Mutating a nanobody against a HicA family toxin

The target was an addiction module toxin of the HicA family, from Candidatus Taylorbacteria.

Target sequence: MRIKLTNFTPDDVLAMFMRLGGFKISQGSKHIKVTHTTSGKATTIPRHSRVDPYILRSIINHFIVKELGYKIDDVYSSLKKQTKSLTR

Starting nanobody (both chains are numbered sequentially): EVQLQASGGGLVQAGGSLRLSCAASGRTSSLPAVAWFRQAPGKEREFVTAILLILGSTSYTDSVKGRFTISRDNAKNTVYLEMNSLKPEDTAVYYCATTNSVTLGLIPDESEYNYWGQGTQVTVSS

The two are predicted to dock like this:
């Protein structure tokens, strides 16, 4: 089943990586770098505002599934919207 | 190169409260996380709590949940640990620590933290 990729925040995407496991983060001025610890491969997400659905689809399909070999169903079960109490 | 200064420890009666501070200086922009560890006499240093500064999410060891609260003041580059309902077993030297890179979803191992403050003594009398 295909999940709609609109209206996810950077916090939602980081929580997805947390649920998948095996990732670490470091940050720069505009982006968060997410590194897969065993392969050393990395991607970036913006620090602010909603994540562009095309960027999120690329992170899921190319980085997580194609490059890292995760199963798409595990990614979709890990991608959930955070509560609004995390936005201030 | 980051310097951390932990403060706010002291002697308090059981049931009392203390607030610890961890002030960061030097190269403080873009730190992803701050954690508190503690070491009781004769015991190994253990994780207490952490805050992911970008997410604002927090984690706590089970023995302090509901009693301790970690928070931050970004303007002062300071992280706080509010300790309520203190018990004698909370007696320890408390350390704050940070790192340039943090593993998501793991209980923090102290080896992931590269920058450590001096400890501050917390003593809880019965």
């Amino acid at each position: 089943m295909r999940i709609k990729l609109t209206n996810f925040t950077p916090d939602d995407v980081l929580a997805m990586f947390m649920r998948l496991g095996g990732f670490k983060i470091s940050q720069g001025s505009k982006h968060i770098k997410v590194t897969h610890t065993t392969s050393g491969k990395a991607t970036t997400i913006p620090r602010h505002s909603r994540v562009d659905p095309y960027i999120l689809r690329s992170i899921i399909n190319h980085f997580i599934v194609k490059e890292l070999g995760y199963k798409i169903d595990d990614v979709y079960s890990s991608l959930k919207k955070q509560t609004k109490s995390l936005t201030r | 190169e980051v310097q951390l200064q932990a403060s706010g420890g002291g002697l308090v009666q059981a049931g009392g409260s203390l607030r610890l501070s961890c002030a960061a200086s030097g190269r403080t922009s873009s730190l992803p996380a701050v954690a508190w560890f503690r070491q009781a006499p004769g015991k190994e240093r253990e994780f207490v709590t952490a805050i992911l500064l970008i997410l604002g999410s927090t984690s706590y060891t089970d023995s302090v949940k509901g009693r301790f609260t970690i928070s931050r003041d970004n303007a002062k580059n300071t992280v706080y640990l509010e300790m309520n309902s203190l018990k004698p077993e909370d007696t320890a030297v408390y350390y704050c620590a940070t790192t340039n890179s943090v593993t998501l979803g793991l209980i923090p191992d102290e080896s992931e933290y590269n920058y450590w403050g001096q400890g501050t003594q917390v003593t809880v009398s019965s």

Every structure and every effect on binding described here was predicted by computer, not measured.

The first candidate was P32V/L104F. P32, in CDR1, lay against target I25, while L104, in CDR3, touched target F17, M18 and I25 and made a backbone hydrogen bond with target F23. Predicted affinity fell. V32 moved to target S26 and Q27, and F104 added packing against target F23. Binder S29 gained a hydrogen bond to target Q27, but binder S101 lost its bond to the target's I25 backbone. Neither mutation could be blamed individually.

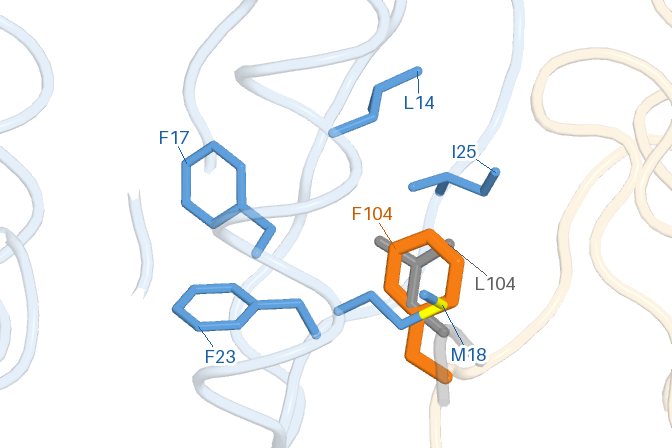
L104F beside target F17, M18, F23 and I25, with the old side chain gray, the new one orange and the target blue. The close-ups each come from a single predicted structure, whose polar contacts are dashed; some don't hold up in repeat predictions, and the text doesn't count them.

D109R reversed the charge of a CDR3 residue that had no stable contact with the target. Predicted affinity held level. The arginine found no partner either, which probably explains why the charge mattered so little.

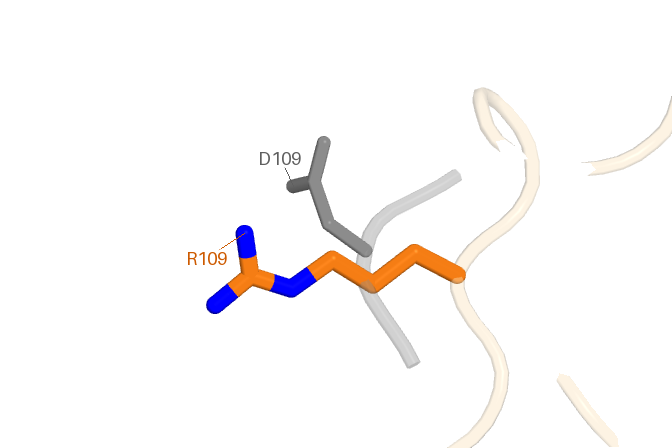
D109R, with no target residue near enough to draw.

Next came L55R/T103V. L55, in CDR2, rested on D11 and L14 of a target helix, and T103, in CDR3, grazed target F23 and K24. Predicted affinity fell steeply, and the nanobody could no longer be placed reliably. Arginine might seem a good partner for target D11, but its charge may have been a poor fit beside the hydrophobic L14. T103V could also have contributed.

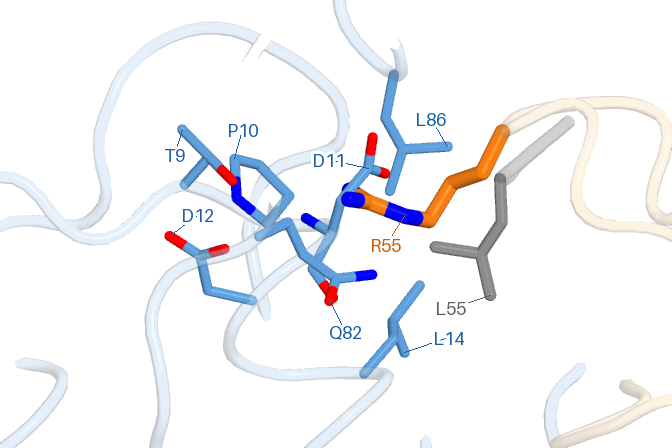
L55R laid onto the earlier pose, near target D11, D12 and L14.

S30T added a methyl group to a CDR1 serine that touched target Q27. There was no real change in predicted affinity. The pose shifted and T30 only brushed that glutamine, while binder L31 lost its hydrogen bond to it and binder L104 left target F17.

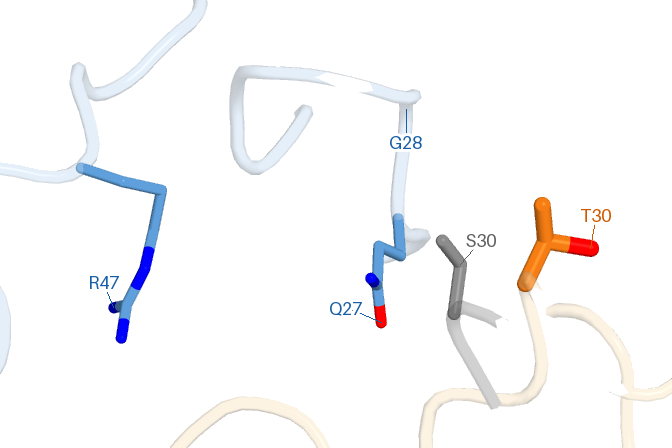
S30T near target Q27, G28 and R47.

L52I altered a CDR2 leucine that just reached target M18. Predicted affinity stayed about the same. The isoleucine skimmed target I25 instead, apparently trading one marginal contact for another, and binder L31 again lost its bond to target Q27.

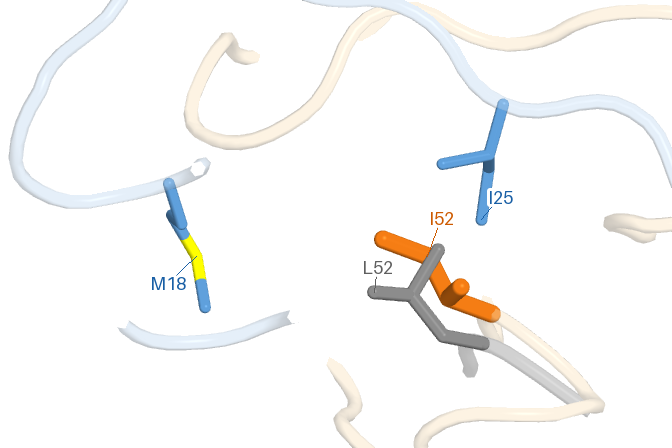
L52I near target M18 and I25.

S30T/P108Y paired the earlier mutation beside target Q27 with one at a CDR3 proline that made no lasting contact. Predicted affinity rose, and this candidate became the running best. In a shifted pose, Y108 lay against target R88, and binder L52 and S59 reached target L86 and T87, although binder S101 lost its backbone partner. Since S30T alone had been neutral, the tyrosine probably drove the gain, perhaps by engaging the target's C-terminal tail.

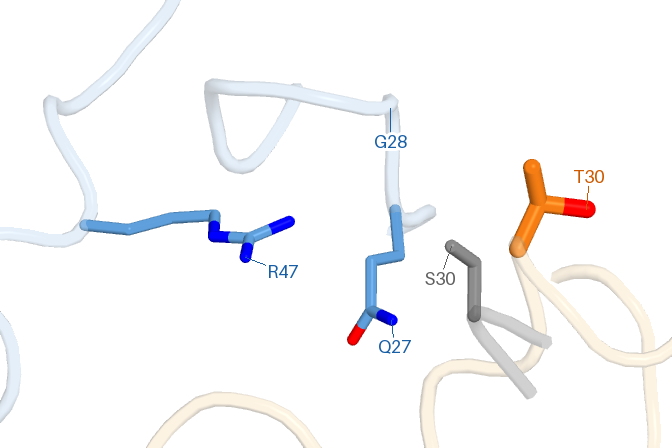
S30T in the S30T/P108Y candidate, near target Q27, G28 and R47.

P32V/L104F was then tried on this background, where P32 still touched target I25 and L104 the patch around target F17 and M18. Once more, predicted affinity fell. V32 and F104 made the same contacts as before, but this time binder S101 regained its hydrogen bond, so the contacts did not explain the decline.

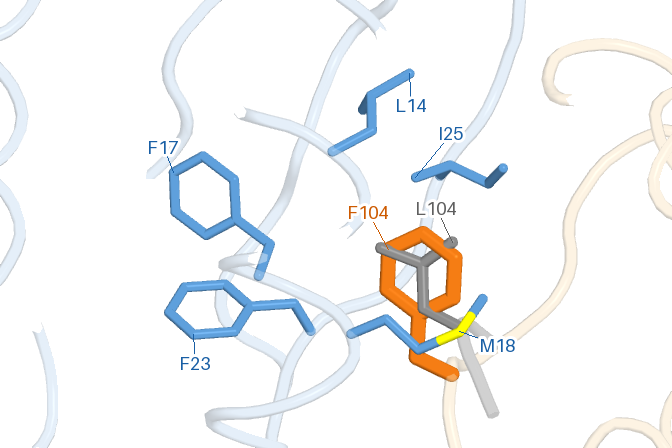
L104F among target F17, M18, F23 and I25.

T30E/P32H/I54D/S57G changed CDR1 and CDR2 together. T30 had brushed target Q27, P32 had touched target I25, I54 had lain against target Q27 and I32, and S57 had met target L86. A large fall in predicted affinity followed, with no dependable pose. Putting aspartate against target I32 was a plausible cause, since charges are costly to bury, but the mutations could not be separated.

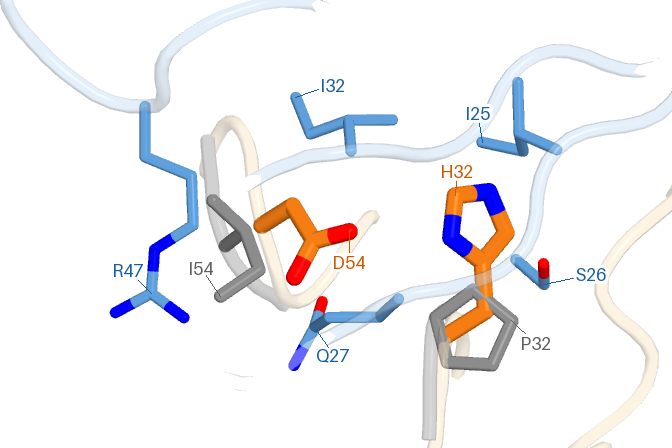
I54D and P32H laid onto the earlier pose, near target I25, Q27 and I32.

P32V was next made alone, replacing the proline against target I25. Predicted affinity rose, giving a new running best. V32 settled against target S26 and Q27, and binder S101 recovered its bond to the target's I25 backbone. Removing the rigid proline may have let CDR1 fit the target strand better. The comparison also showed that L104F had been the liability in the pair on this background.

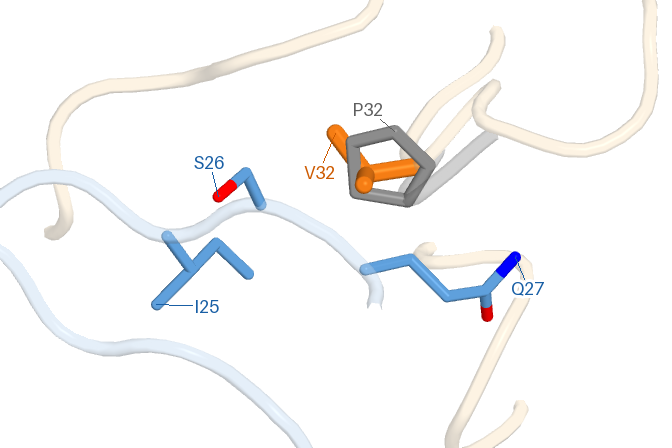
P32V beside target I25, S26 and Q27.

In L55K/T58S/T103V/E112I, the leucine being replaced had touched target D11, L14 and I32. T58 had grazed target S85, T103 had grazed target F23 and K24, and E112 had no regular partner. Predicted affinity fell sharply. V103 leaned on target K24, while K55 kept only target D11. Binder L52 and S57 left target L86, and binder V102 stopped packing against target I25. Lost hydrophobic contact was a likely cause, though this candidate shared T103V with the arginine one.

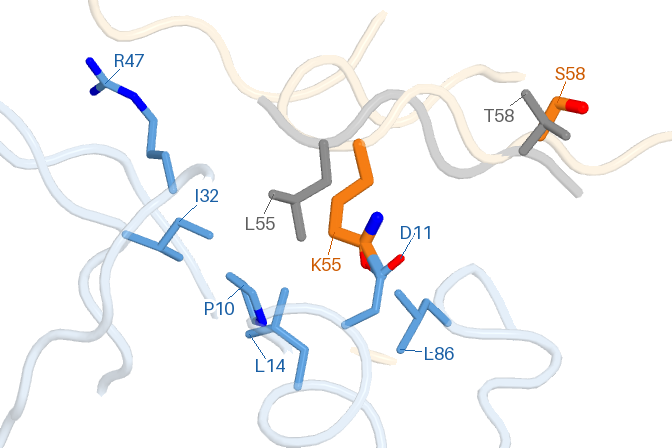
L55K and T58S near target D11, L14, I32 and L86.

L55T/L104N put polar side chains in place of the leucine on target D11, L14 and I32 and the leucine on target F17, M18 and I25. The fall in predicted affinity was severe, and no convincing pose emerged. These shorter residues were presumably unable to cover so hydrophobic a surface.

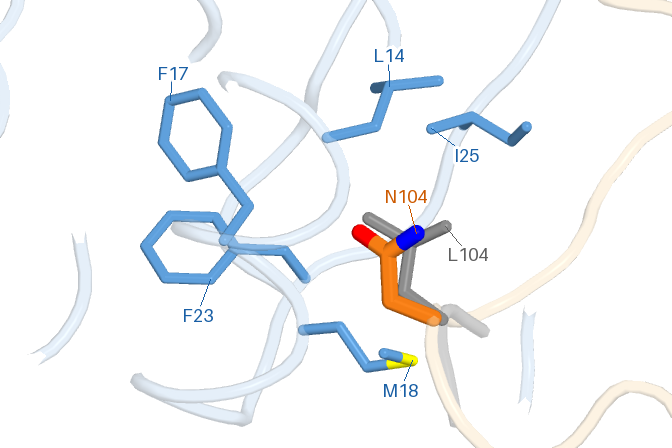
L104N laid onto the earlier pose, among target F17, M18, F23 and I25.

I54F/L55A/S59N/L104F changed those same leucines, along with I54, against target Q27 and I32, and S59, against target T87. Predicted affinity again fell a long way, leaving the pose uncertain. Alanine may have left a gap over target L14, or the added rings may have crowded the interface.

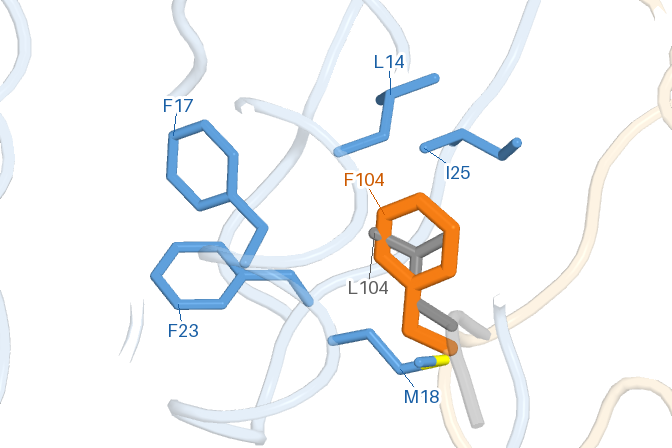
L104F in this candidate, with target F17, M18, F23 and I25.

N100S shortened a CDR3 residue in light contact with target I25, S26 and Q27. Predicted affinity was essentially unchanged. Serine kept the same faint contacts, suggesting that the asparagine's amide had contributed little.

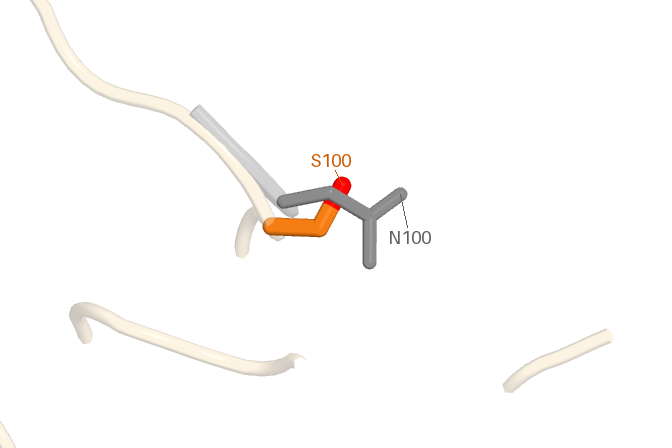
N100S, with no target residue close enough to show.

S57V/L104F/L106R/I107T came next. S57 had touched target L86 and L104 the patch of target F17, M18 and I25, while L106 and I107 in CDR3 had no steady partners. Predicted affinity rose, and all these mutations entered the running best. The pose shifted, with V57 meeting target M18, F104 adding packing against target F23 and binder T30 closing on target Q27. Binder L52 and V102 lost their packing against target L86 and I25, respectively. R106 and T107 stayed clear of the target. Because L104F had hurt earlier, its companions may have helped accommodate the ring, but no single mutation could be credited.

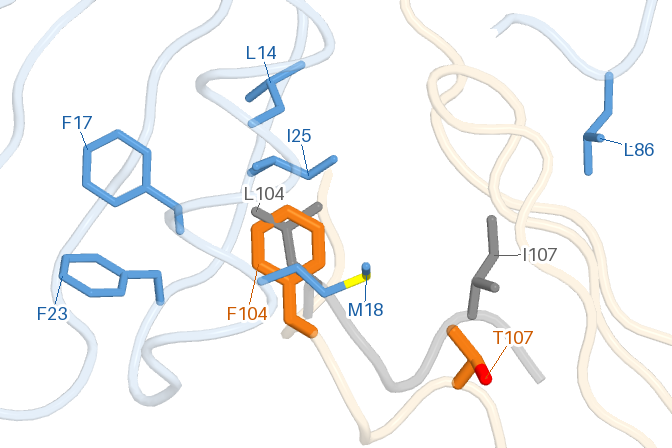
L104F and I107T near target F17, M18, F23, I25 and L86.

F104W enlarged the ring that sat among target F17, M18, F23 and I25. This brought a large fall in predicted affinity. Tryptophan retained only target M18 and lost the backbone bond with target F23, and binder S101 lost its bond too. New contacts from binder L52 and I54 to target M18 and L14 did not compensate. The indole was probably too bulky to let CDR3 lie along the target strand.

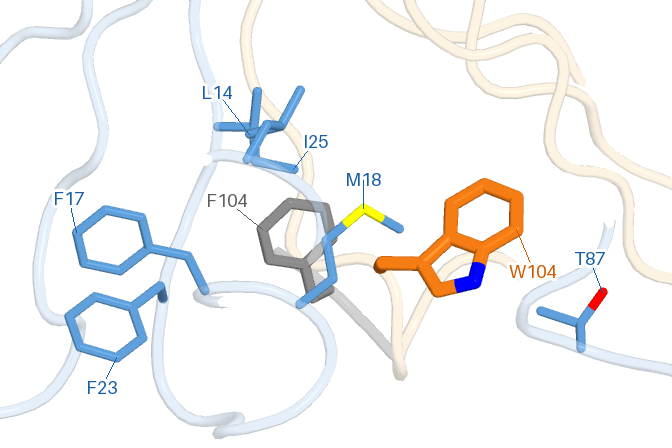
F104W beside target F17, M18, F23 and I25.

S101Y/T103Q replaced the serine bonded to the target's I25 backbone and the threonine that skimmed target F23, K24 and T37. Predicted affinity fell heavily. Y101 lay against target K24 and S26, Q103 against target K24 and T37, and binder V32 reached target I25. The serine's hydrogen bond was gone, however, and the extra packing seemingly could not replace it.

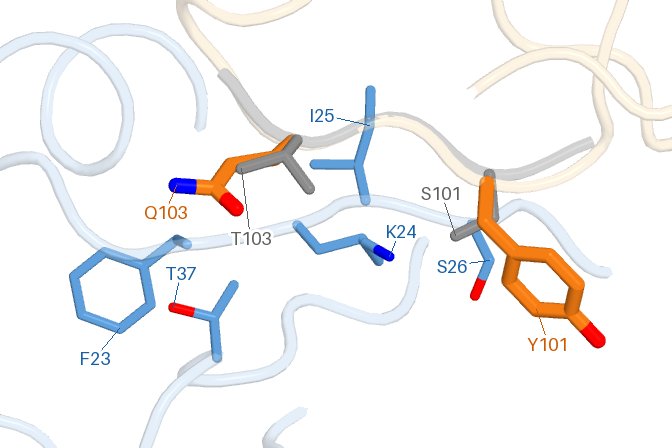
S101Y and T103Q near target K24, I25, S26 and T37.

The best design overall carried S30T/P32V/S57V/L104F/L106R/I107T/P108Y. Its predicted affinity was far above that of the start, although the modelled interface was only moderately confident.

Final nanobody: EVQLQASGGGLVQAGGSLRLSCAASGRTSTLVAVAWFRQAPGKEREFVTAILLILGVTSYTDSVKGRFTISRDNAKNTVYLEMNSLKPEDTAVYYCATTNSVTFGRTYDESEYNYWGQGTQVTVSS

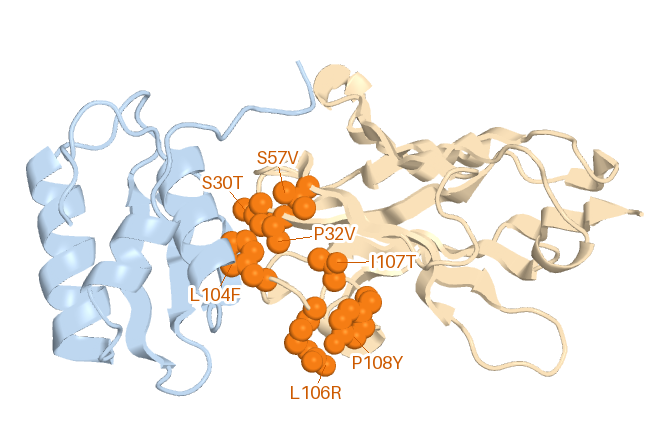
The final complex, with the target pale blue, the nanobody pale orange and the mutated side chains as orange spheres.

For this target, the predictions favored a binder that followed the strand from F23 to Q27 and covered the hydrophobic face of the nearby helix. In CDR3, binder V102 and F104 paired backbone to backbone with target I25 and F23, supported by a hydrogen bond from the small, polar S101. Binder position 104 suited leucine or, in the right context, phenylalanine, against target F17, M18 and I25. In CDR2, hydrophobic side chains were favored, with L55 on target D11, L14 and M18, V57 on target M18 and I54 beside target Q27. CDR1 did better with valine than proline at position 32, and its S29 and L31 made backbone hydrogen bonds to target Q27. Binder Y108 accompanied a gain, but its contact with target R88 was not among the final design's main ones.

The predictions argued most directly against tryptophan at binder position 104. With less certainty, because the mutations came in groups, they also disfavored charged, polar or very small replacements for L55, aspartate at 54, asparagine at 104 and larger side chains at 101 and 103.